Client: What surface does my binder cover?

Consultant: A largely hydrophobic, helical face and an adjoining loop on a WXG100 family type VII secretion target from Micromonospora profundi. Your 65-residue minibinder lies against it with two helices. All structures and outcomes here come from computation, not measurement.

Client: Here is the target: MANGIEVDLDALRAAADSLAATGQQLGAAVSGLESTVNGAGSPWGADEAGSLFGAVYVEVLTHALDVFRSMGDQLLETSANLDQSADAYEAIDTANSELFTRMELPSGYAATS

And the starting binder: SAERLRRARRLLRRILDEIARLREVIAEVGEHDPEAGERGAEIVDFLRRGFEERLAVVEALEAAQ

Predicted complex (target, then binder):
Amino acid sequence: MANGIEVDLDALRAAADSLAATGQQLGAAVSGLESTVNGAGSPWGADEAGSLFGAVYVEVLTHALDVFRSMGDQLLETSANLDQSADAYEAIDTANSELFTRMELPSGYAATS
Amino acid sequence: SAERLRRARRLLRRILDEIARLREVIAEVGEHDPEAGERGAEIVDFLRRGFEERLAVVEALEAAQ
């Protein structure tokens, strides 16, 4: 190994998988709640106070759900970045291993009988 | 209007159940990113309180009938 450090790629990929699963679960929970609220109509009444209070609260909920969706997207991006890092470490390890093998012994010589 | 109140109560309880599940996922976010988890928990708690307040009003109106 050129840098002398051993990276635990299995742990890195497991962390990436966990982040992706959590991000997907968050997106699903947000979509589920949004669907439930949007499908309900206005159950708290049509009087002036009830309608205004309901509409304002739904708007606050909508903004909060957008924040959660953004968090989910950020987790998915971090997961992709970890996988890309793991790919880079694998490529470096493979390249270094191939260089070491070439420097140690030419493989073109065969012992034939 | 009793029927409307019963429908509103059931909807609010369903919403609160879904918020509880959302809070569990936000706790998992906190295992990866504690600051995001803390901010998310504050937002979820704010939403939960708002729907709990509405549920309490609907239940009081039902009890008055």
């Amino acid at each position: 190994m050129a840098n002398g450090i051993e990276v635990d790629l299995d742990a890195l990929r497991a962390a990436a998988d966990s982040l992706a699963a959590t991000g997907q679960q968050l997106g699903a929970a947000v979509s589920g709640l949004e669907s439930t609220v949007n499908g309900a109509g206005s159950p708290w009444g049509a009087d002036e106070a009830g309608s205004l209070f309901g509409a304002v609260y739904v708007e606050v909920l909508t903004h909060a759900l957008d924040v959660f969706r953004s968090m989910g997207d950020q987790l998915l991006e971090t997961s992709a970045n970890l996988d890309q890092s793991a790919d880079a470490y694998e490529a470096i390890d493979t390249a270094n291993s191939e260089l070491f093998t070439r420097m140690e012994l030419p493989s073109g010589y065969a012992a034939t009988s | 209007s009793a029927e409307r109140l019963r429908r509103a109560r059931r909807l609010l309880r369903r919403i609160l159940d879904e918020i509880a599940r959302l809070r569990e996922v936000i706790a998992e976010v906190g295992e990866h990113d504690p600051e995001a988890g803390e901010r998310g928990a504050e937002i979820v708690d704010f939403l939960r309180r708002g729907f709990e307040e509405r549920l309490a009003v609907v239940e009081a109106l039902e009890a008055a009938q």

The first trial makes G50S and F51Y in binder helix 2. G50 grazes target Y57, and F51 rests on target Y57 and L61. Would this variant outcompete the start?

Consultant: Plausibly not; they are predicted to be evenly matched. S50 meets target Y57, while Y51 moves to target F53, perhaps an even trade. The start remains the parent sequence, the best design so far, on which each trial builds.

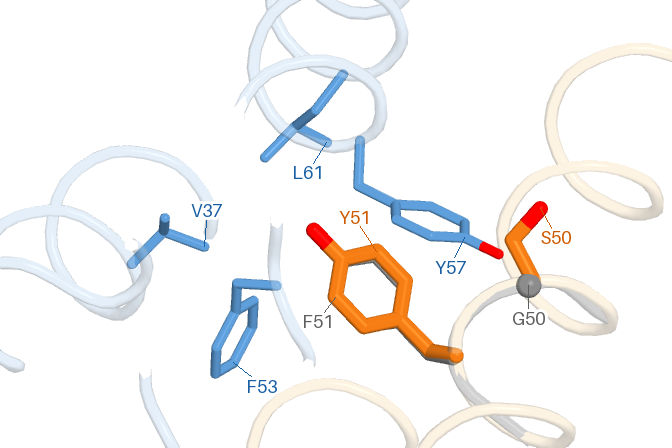
G50S and F51Y near target F53, Y57 and L61, with old side chains gray, new ones orange and target residues blue. Throughout, dashed lines are the polar contacts of just the one model drawn; the discussion ignores those that don't recur across predictions.

Client: In helix 2, L47 touches target L61 and A64, and its backbone hydrogen-bonds to target Y57. L47F: keep or toss?

Consultant: Toss; predicted binding worsens greatly. The ring reaches target Y57, V60, L61 and A64, but the hydrogen bond disappears. It may be too bulky for the helices to seat properly.

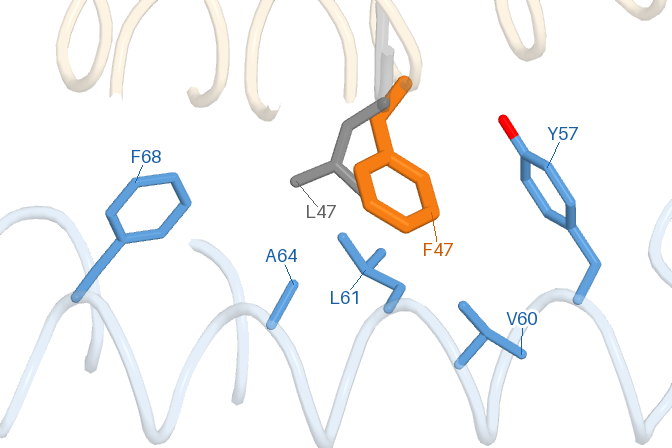
L47F among target Y57, V60, L61 and A64.

Client: R14, in helix 1, lies against target T36, and F51 against target Y57 and L61. How do you rate R14H with F51L?

Consultant: Negative for predicted affinity. H14 adds a hydrogen bond to target T36, while L51 loses target L61. Removing the aromatic ring may leave a gap, though either edit could be responsible.

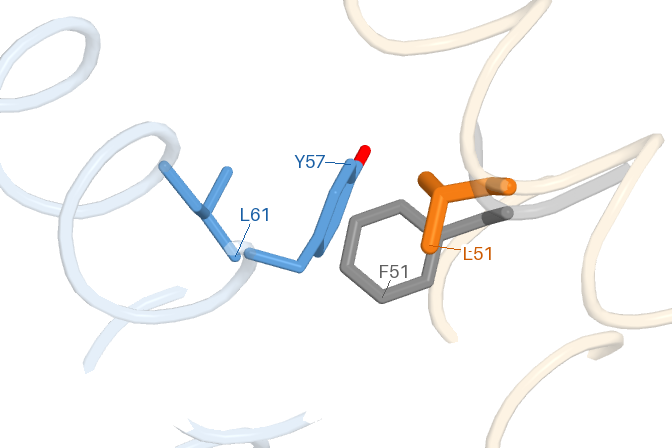
F51L beside target Y57 and L61.

Client: E18, in helix 1, touches target L33 and T36, hydrogen-bonding to the former's backbone and to the latter. Which way does affinity move with E18D?

Consultant: Upward in the prediction, so E18D enters the parent sequence. D18 gives up the backbone bond but still touches target L33 and bonds to target T36. Binder L11 and I15 gain target W44, and binder F46 gains target Y57, although binder L47 leaves target A64. The shorter acid may let helix 1 settle toward the loop.

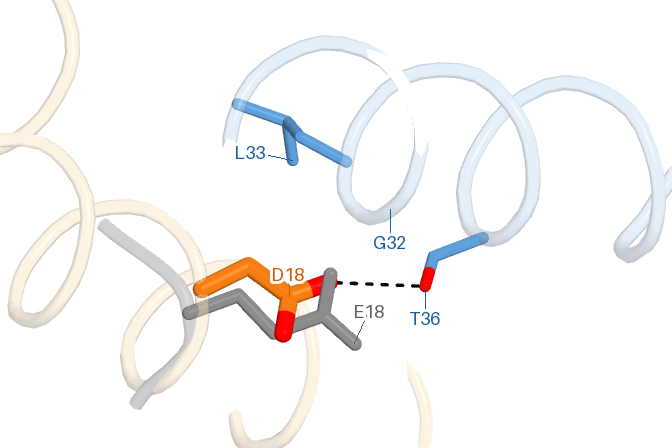
E18D beside target G32, L33 and T36.

Client: E28, in helix 1, skims target T22 and Q25; A36, in helix 2, skims target M71. Is E28Y with A36R bad news?

Consultant: Yes, modelled binding suffers badly. Y28 stays peripheral, while R36 lies on target M71 and hydrogen-bonds to target Q74. Those contacts don't explain the drop.

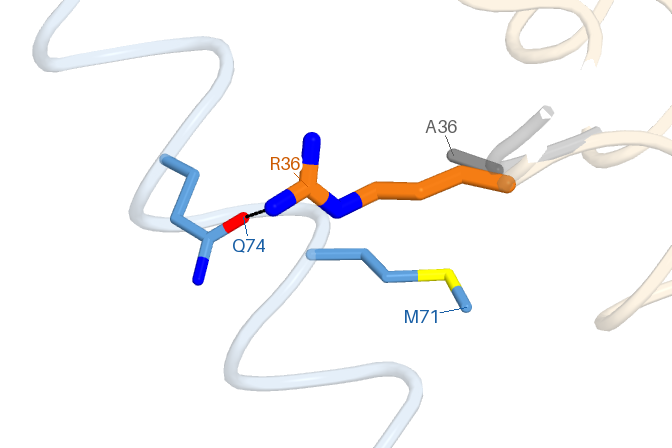
A36R near target M71 and Q74.

Client: A36 has only that light contact, while F46, in helix 2, covers target Y57 and V60. Would A36E with F46M beat the parent sequence?

Consultant: No, it is expected to lose heavily. E36 hardly engages, M46 only brushes target V60, and binder L12 and I15 leave target W44. Losing the ring's broad surface is a plausible cause, but the edits aren't separated.

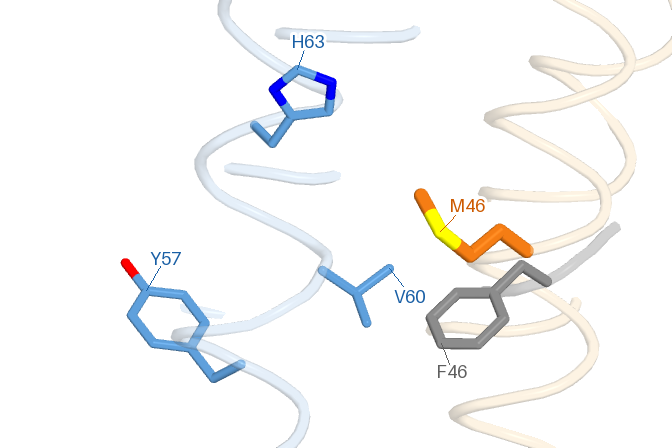
F46M near target Y57, V60 and H63.

Client: D18 contacts target L33 and T36. R54, in helix 2, forms a salt bridge with target D47 and leans on target F53. Keep or toss D18E with R54G?

Consultant: Toss; computed binding falls sharply. E18 regains its bond to the target backbone, but G54 cannot bridge and scarcely reaches target F53. Reversing a helpful edit and removing the arginine probably both cost something.

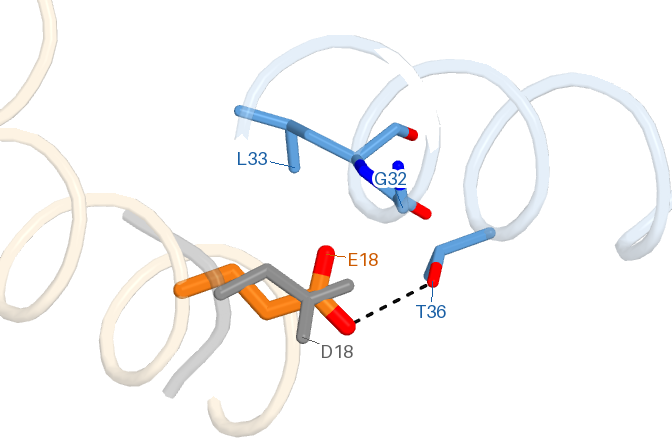
D18E beside target G32, L33 and T36.

Client: In helix 2, G40 lightly meets target F68 and M71, and G50 target F53 and Y57. Is G40K with G50M positive, negative or null?

Consultant: Strongly negative, by prediction. K40 contacts target V67, F68 and M71, and M50 target Y57 and V60, but the binder shifts and its L12 and I15 lose target W44. These glycines may allow a close approach that long side chains obstruct.

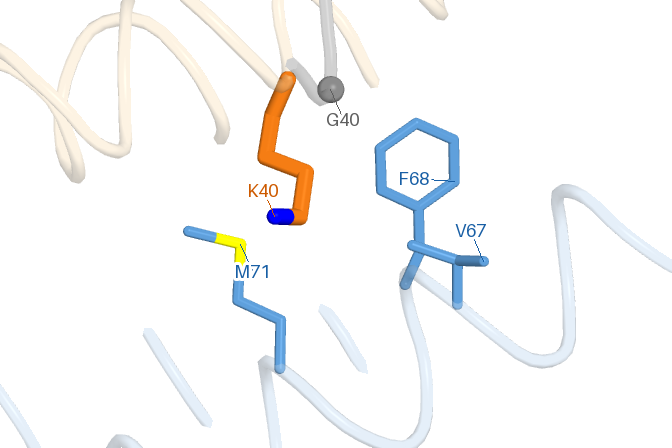
G40K beside target V67, F68 and M71.

Client: E59, late in helix 2, has no lasting target contact. Where does E59L send affinity?

Consultant: Downward, in the model. L59 makes no lasting contact either, yet binder L12 and I15 lose target W44, and binder F46 loses target Y57. The effect seems indirect, with no clear cause.

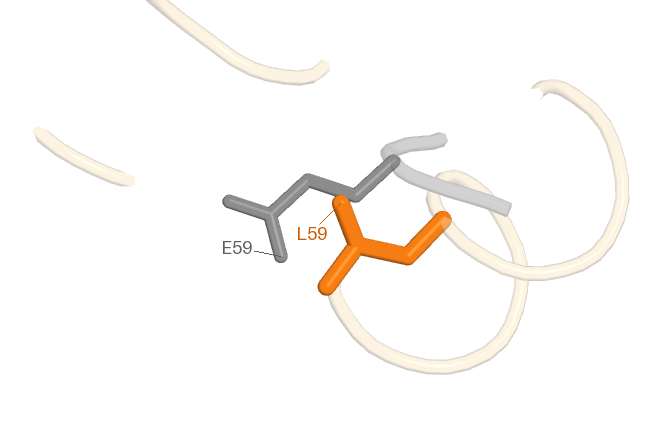
E59L, with no target residue close enough to draw.

Client: R14 rests on target T36, and A36 brushes target M71. Does R14T with A36K spell trouble?

Consultant: No, the predicted news is neutral, and the parent sequence stays. T14 still touches target T36, so arginine seems dispensable there. K36 contacts target M71 and hydrogen-bonds to target Q74 without evident benefit.

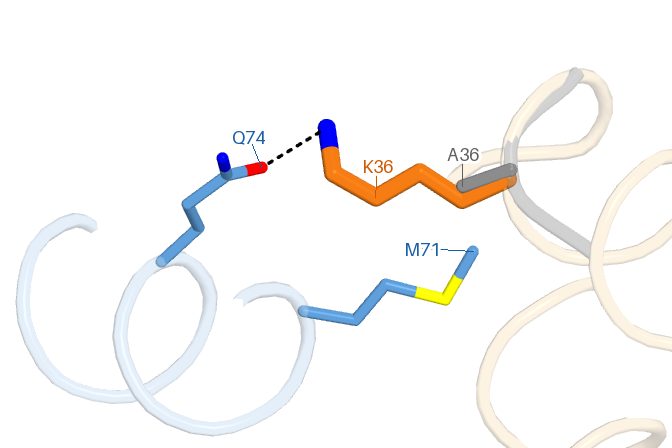
A36K near target M71 and Q74.

Client: D18 meets target L33 and T36, while L22, a turn along helix 1, sits against target A29 and F68. Would D18Q with L22K outcompete the parent sequence?

Consultant: No, it is predicted to lose by a wide margin. No reliable bound arrangement emerges, so there are no new contacts to read. Putting lysine's charge into a hydrophobic patch is a likely problem, though D18Q may contribute.

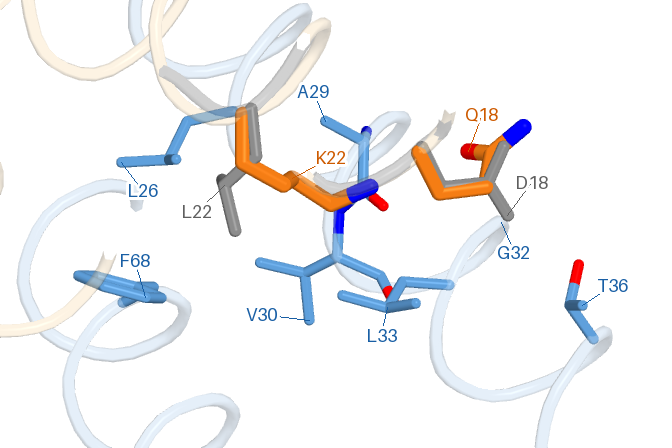
L22K and D18Q laid onto the parent sequence's pose, near target A29, L33, T36 and F68.

Client: Again D18 holds target L33 and T36, and R54 target D47 and F53. D18N with R54A: keep or toss?

Consultant: Toss; expected binding is much weaker. N18 preserves the local contacts, whereas A54 loses the salt bridge and most contact with target F53. Binder L11 and I15 also leave target W44. That points toward R54, although losing D18's charge could matter too.

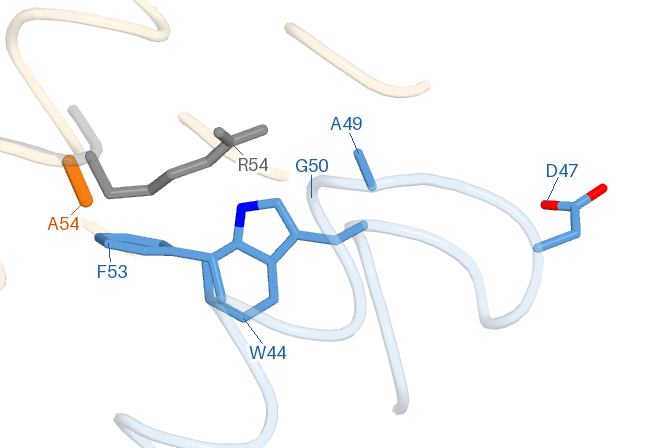
R54A near target W44, D47 and F53.

Client: How do you rate A36G, which removes the methyl group grazing target M71?

Consultant: Most likely null for predicted affinity. G36 grazes the same residue, suggesting that the methyl contributes little.

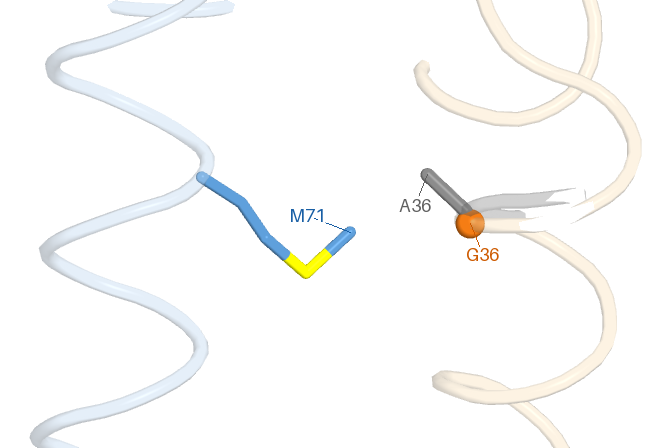
A36G beside target M71.

Client: E28 just reaches target T22 and Q25, and G50 target F53 and Y57. Which way does affinity go with E28N and G50I?

Consultant: Steeply downward, as computed, and the binder has no dependable placement. Branched isoleucine may crowd the target's aromatic rings. That fits serine being tolerated at binder position 50 and methionine appearing in a poor variant, but E28N cannot be excluded.

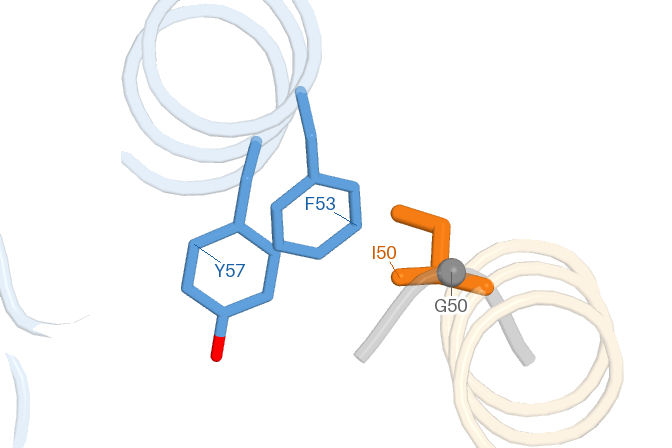
G50I near target F53 and Y57.

Client: In the parent sequence, F51 now touches target F53 and L61. Is F51Y alone bad news?

Consultant: No, it is neutral for modelled binding. Y51 retains both contacts and adds target Y57. Either aromatic ring seems to serve, and F51 stays.

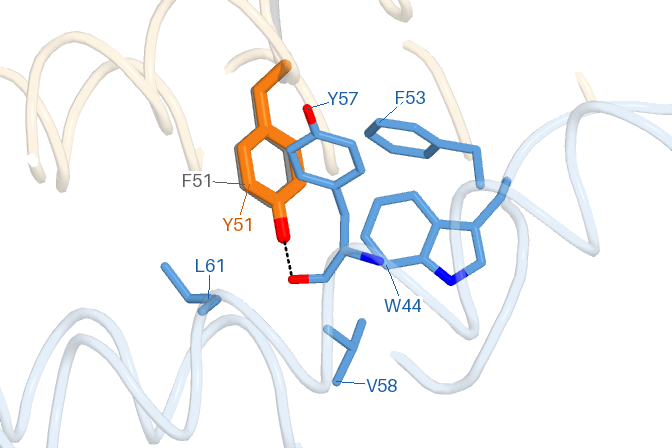
F51Y among target W44, F53, Y57 and L61.

Client: Would A36K alone, replacing the alanine that skims target M71, beat the parent sequence?

Consultant: Plausibly not; the predictions put them level, so it isn't retained. K36 again touches target M71 and bonds to target Q74, while binder V29 gains target L75 and binder R39 gains target M71. A hydrogen bond at the rim may do little more than replace one to water.

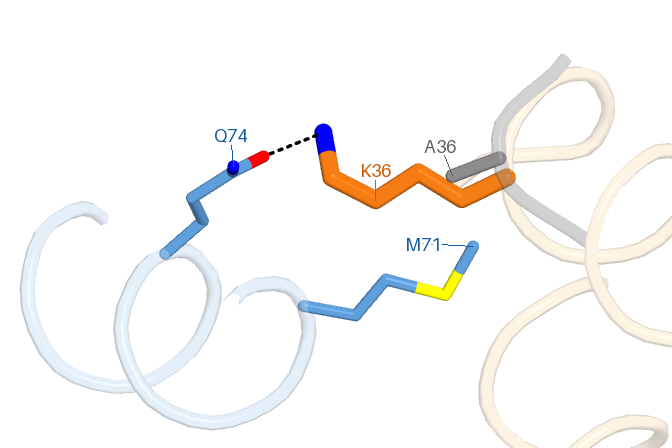
A36K beside target M71 and Q74.

Client: V44, in helix 2, nestles against target F68. Keep or toss V44Y?

Consultant: Toss; predicted binding is far poorer. Despite its size, Y44 hardly contacts target F68. Binder L22 loses target A29, and binder L12 and I15 lose target W44. Tyrosine probably cannot fit valine's space and disturbs the packing of both helices.

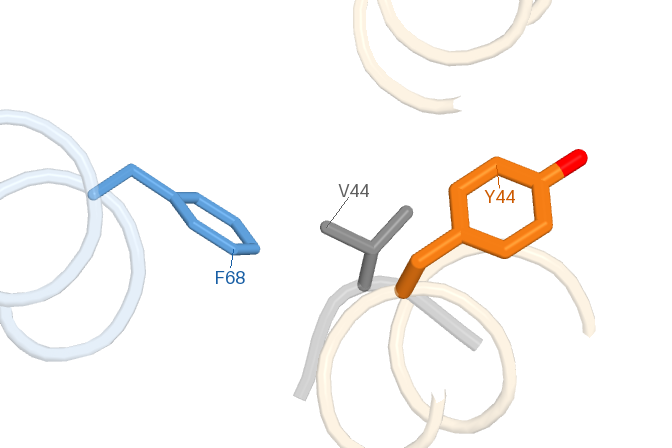
V44Y beside target F68.

Client: L11, in helix 1, touches target A40, P43 and W44, and A36 grazes target M71. Rate L11V with A36D.

Consultant: Positive for predicted affinity, and both edits join the parent sequence. V11 keeps target A40 and P43 but releases target W44. D36 settles against target M71, and binder I19 gains target L33. The smaller valine may improve the fit by the loop, but neither edit can be credited alone.

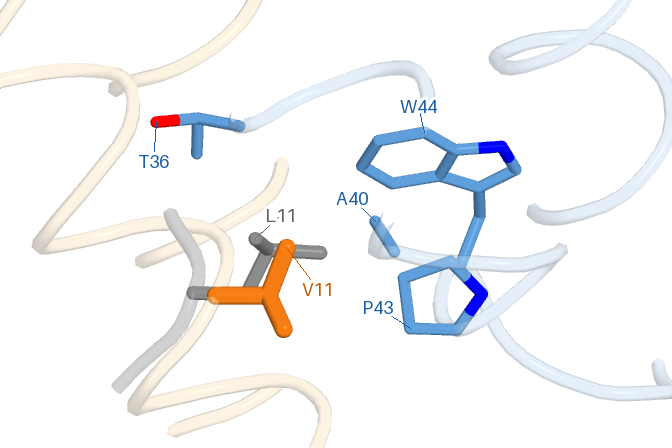
L11V near target T36, A40, P43 and W44.

Client: Which design is best overall?

Consultant: The one carrying L11V, E18D and A36D. It is predicted to bind far better than the start, with a confidently modelled interface. Its sequence is: SAERLRRARRVLRRILDDIARLREVIAEVGEHDPEDGERGAEIVDFLRRGFEERLAVVEALEAAQ

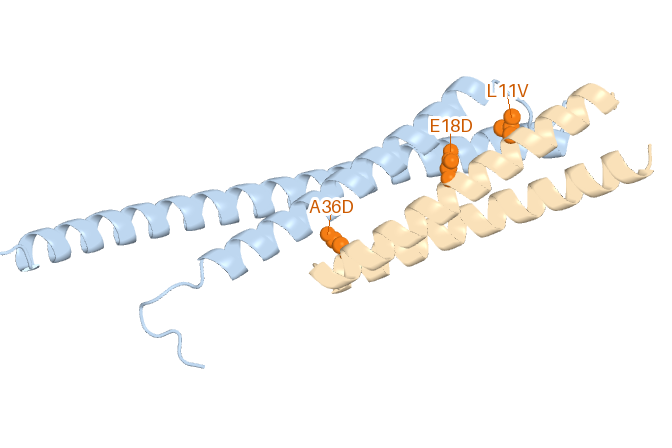
The final complex, with the target pale blue, the binder pale orange and the side chains changed by L11V, E18D and A36D as orange spheres.

Client: So what does this target want from a binder?

Consultant: The predictions favor a closely fitted hydrophobic core. Aliphatic binder residues L22, I26, I43 and V44 gather around target F68, and binder L47 meets target V60 and L61. Aromatic rings suit binder positions 46, against target Y57 and V60, and 51, against target W44, F53 and L61. Binder L12 and I15 also hold target W44, contacts that many poorer variants lose.

Among polar residues, they favor a short aspartate at binder position 18, bonded to target T36. Paired edits also suggest keeping arginine at 54, bridged to target D47. Valine at 11 and aspartate at 36 are favored together, though position 36 also tolerates alanine, glycine and lysine.

They argue against aromatic bulk at binder positions 44 and 47, and against leucine at 59 despite its lack of steady contact. Less certainly, because the edits come in pairs, they discourage a charge at 22, large side chains at 40 and 50, and replacing E28. Above all, they favor side chains that fit the available space over larger ones that merely add contacts.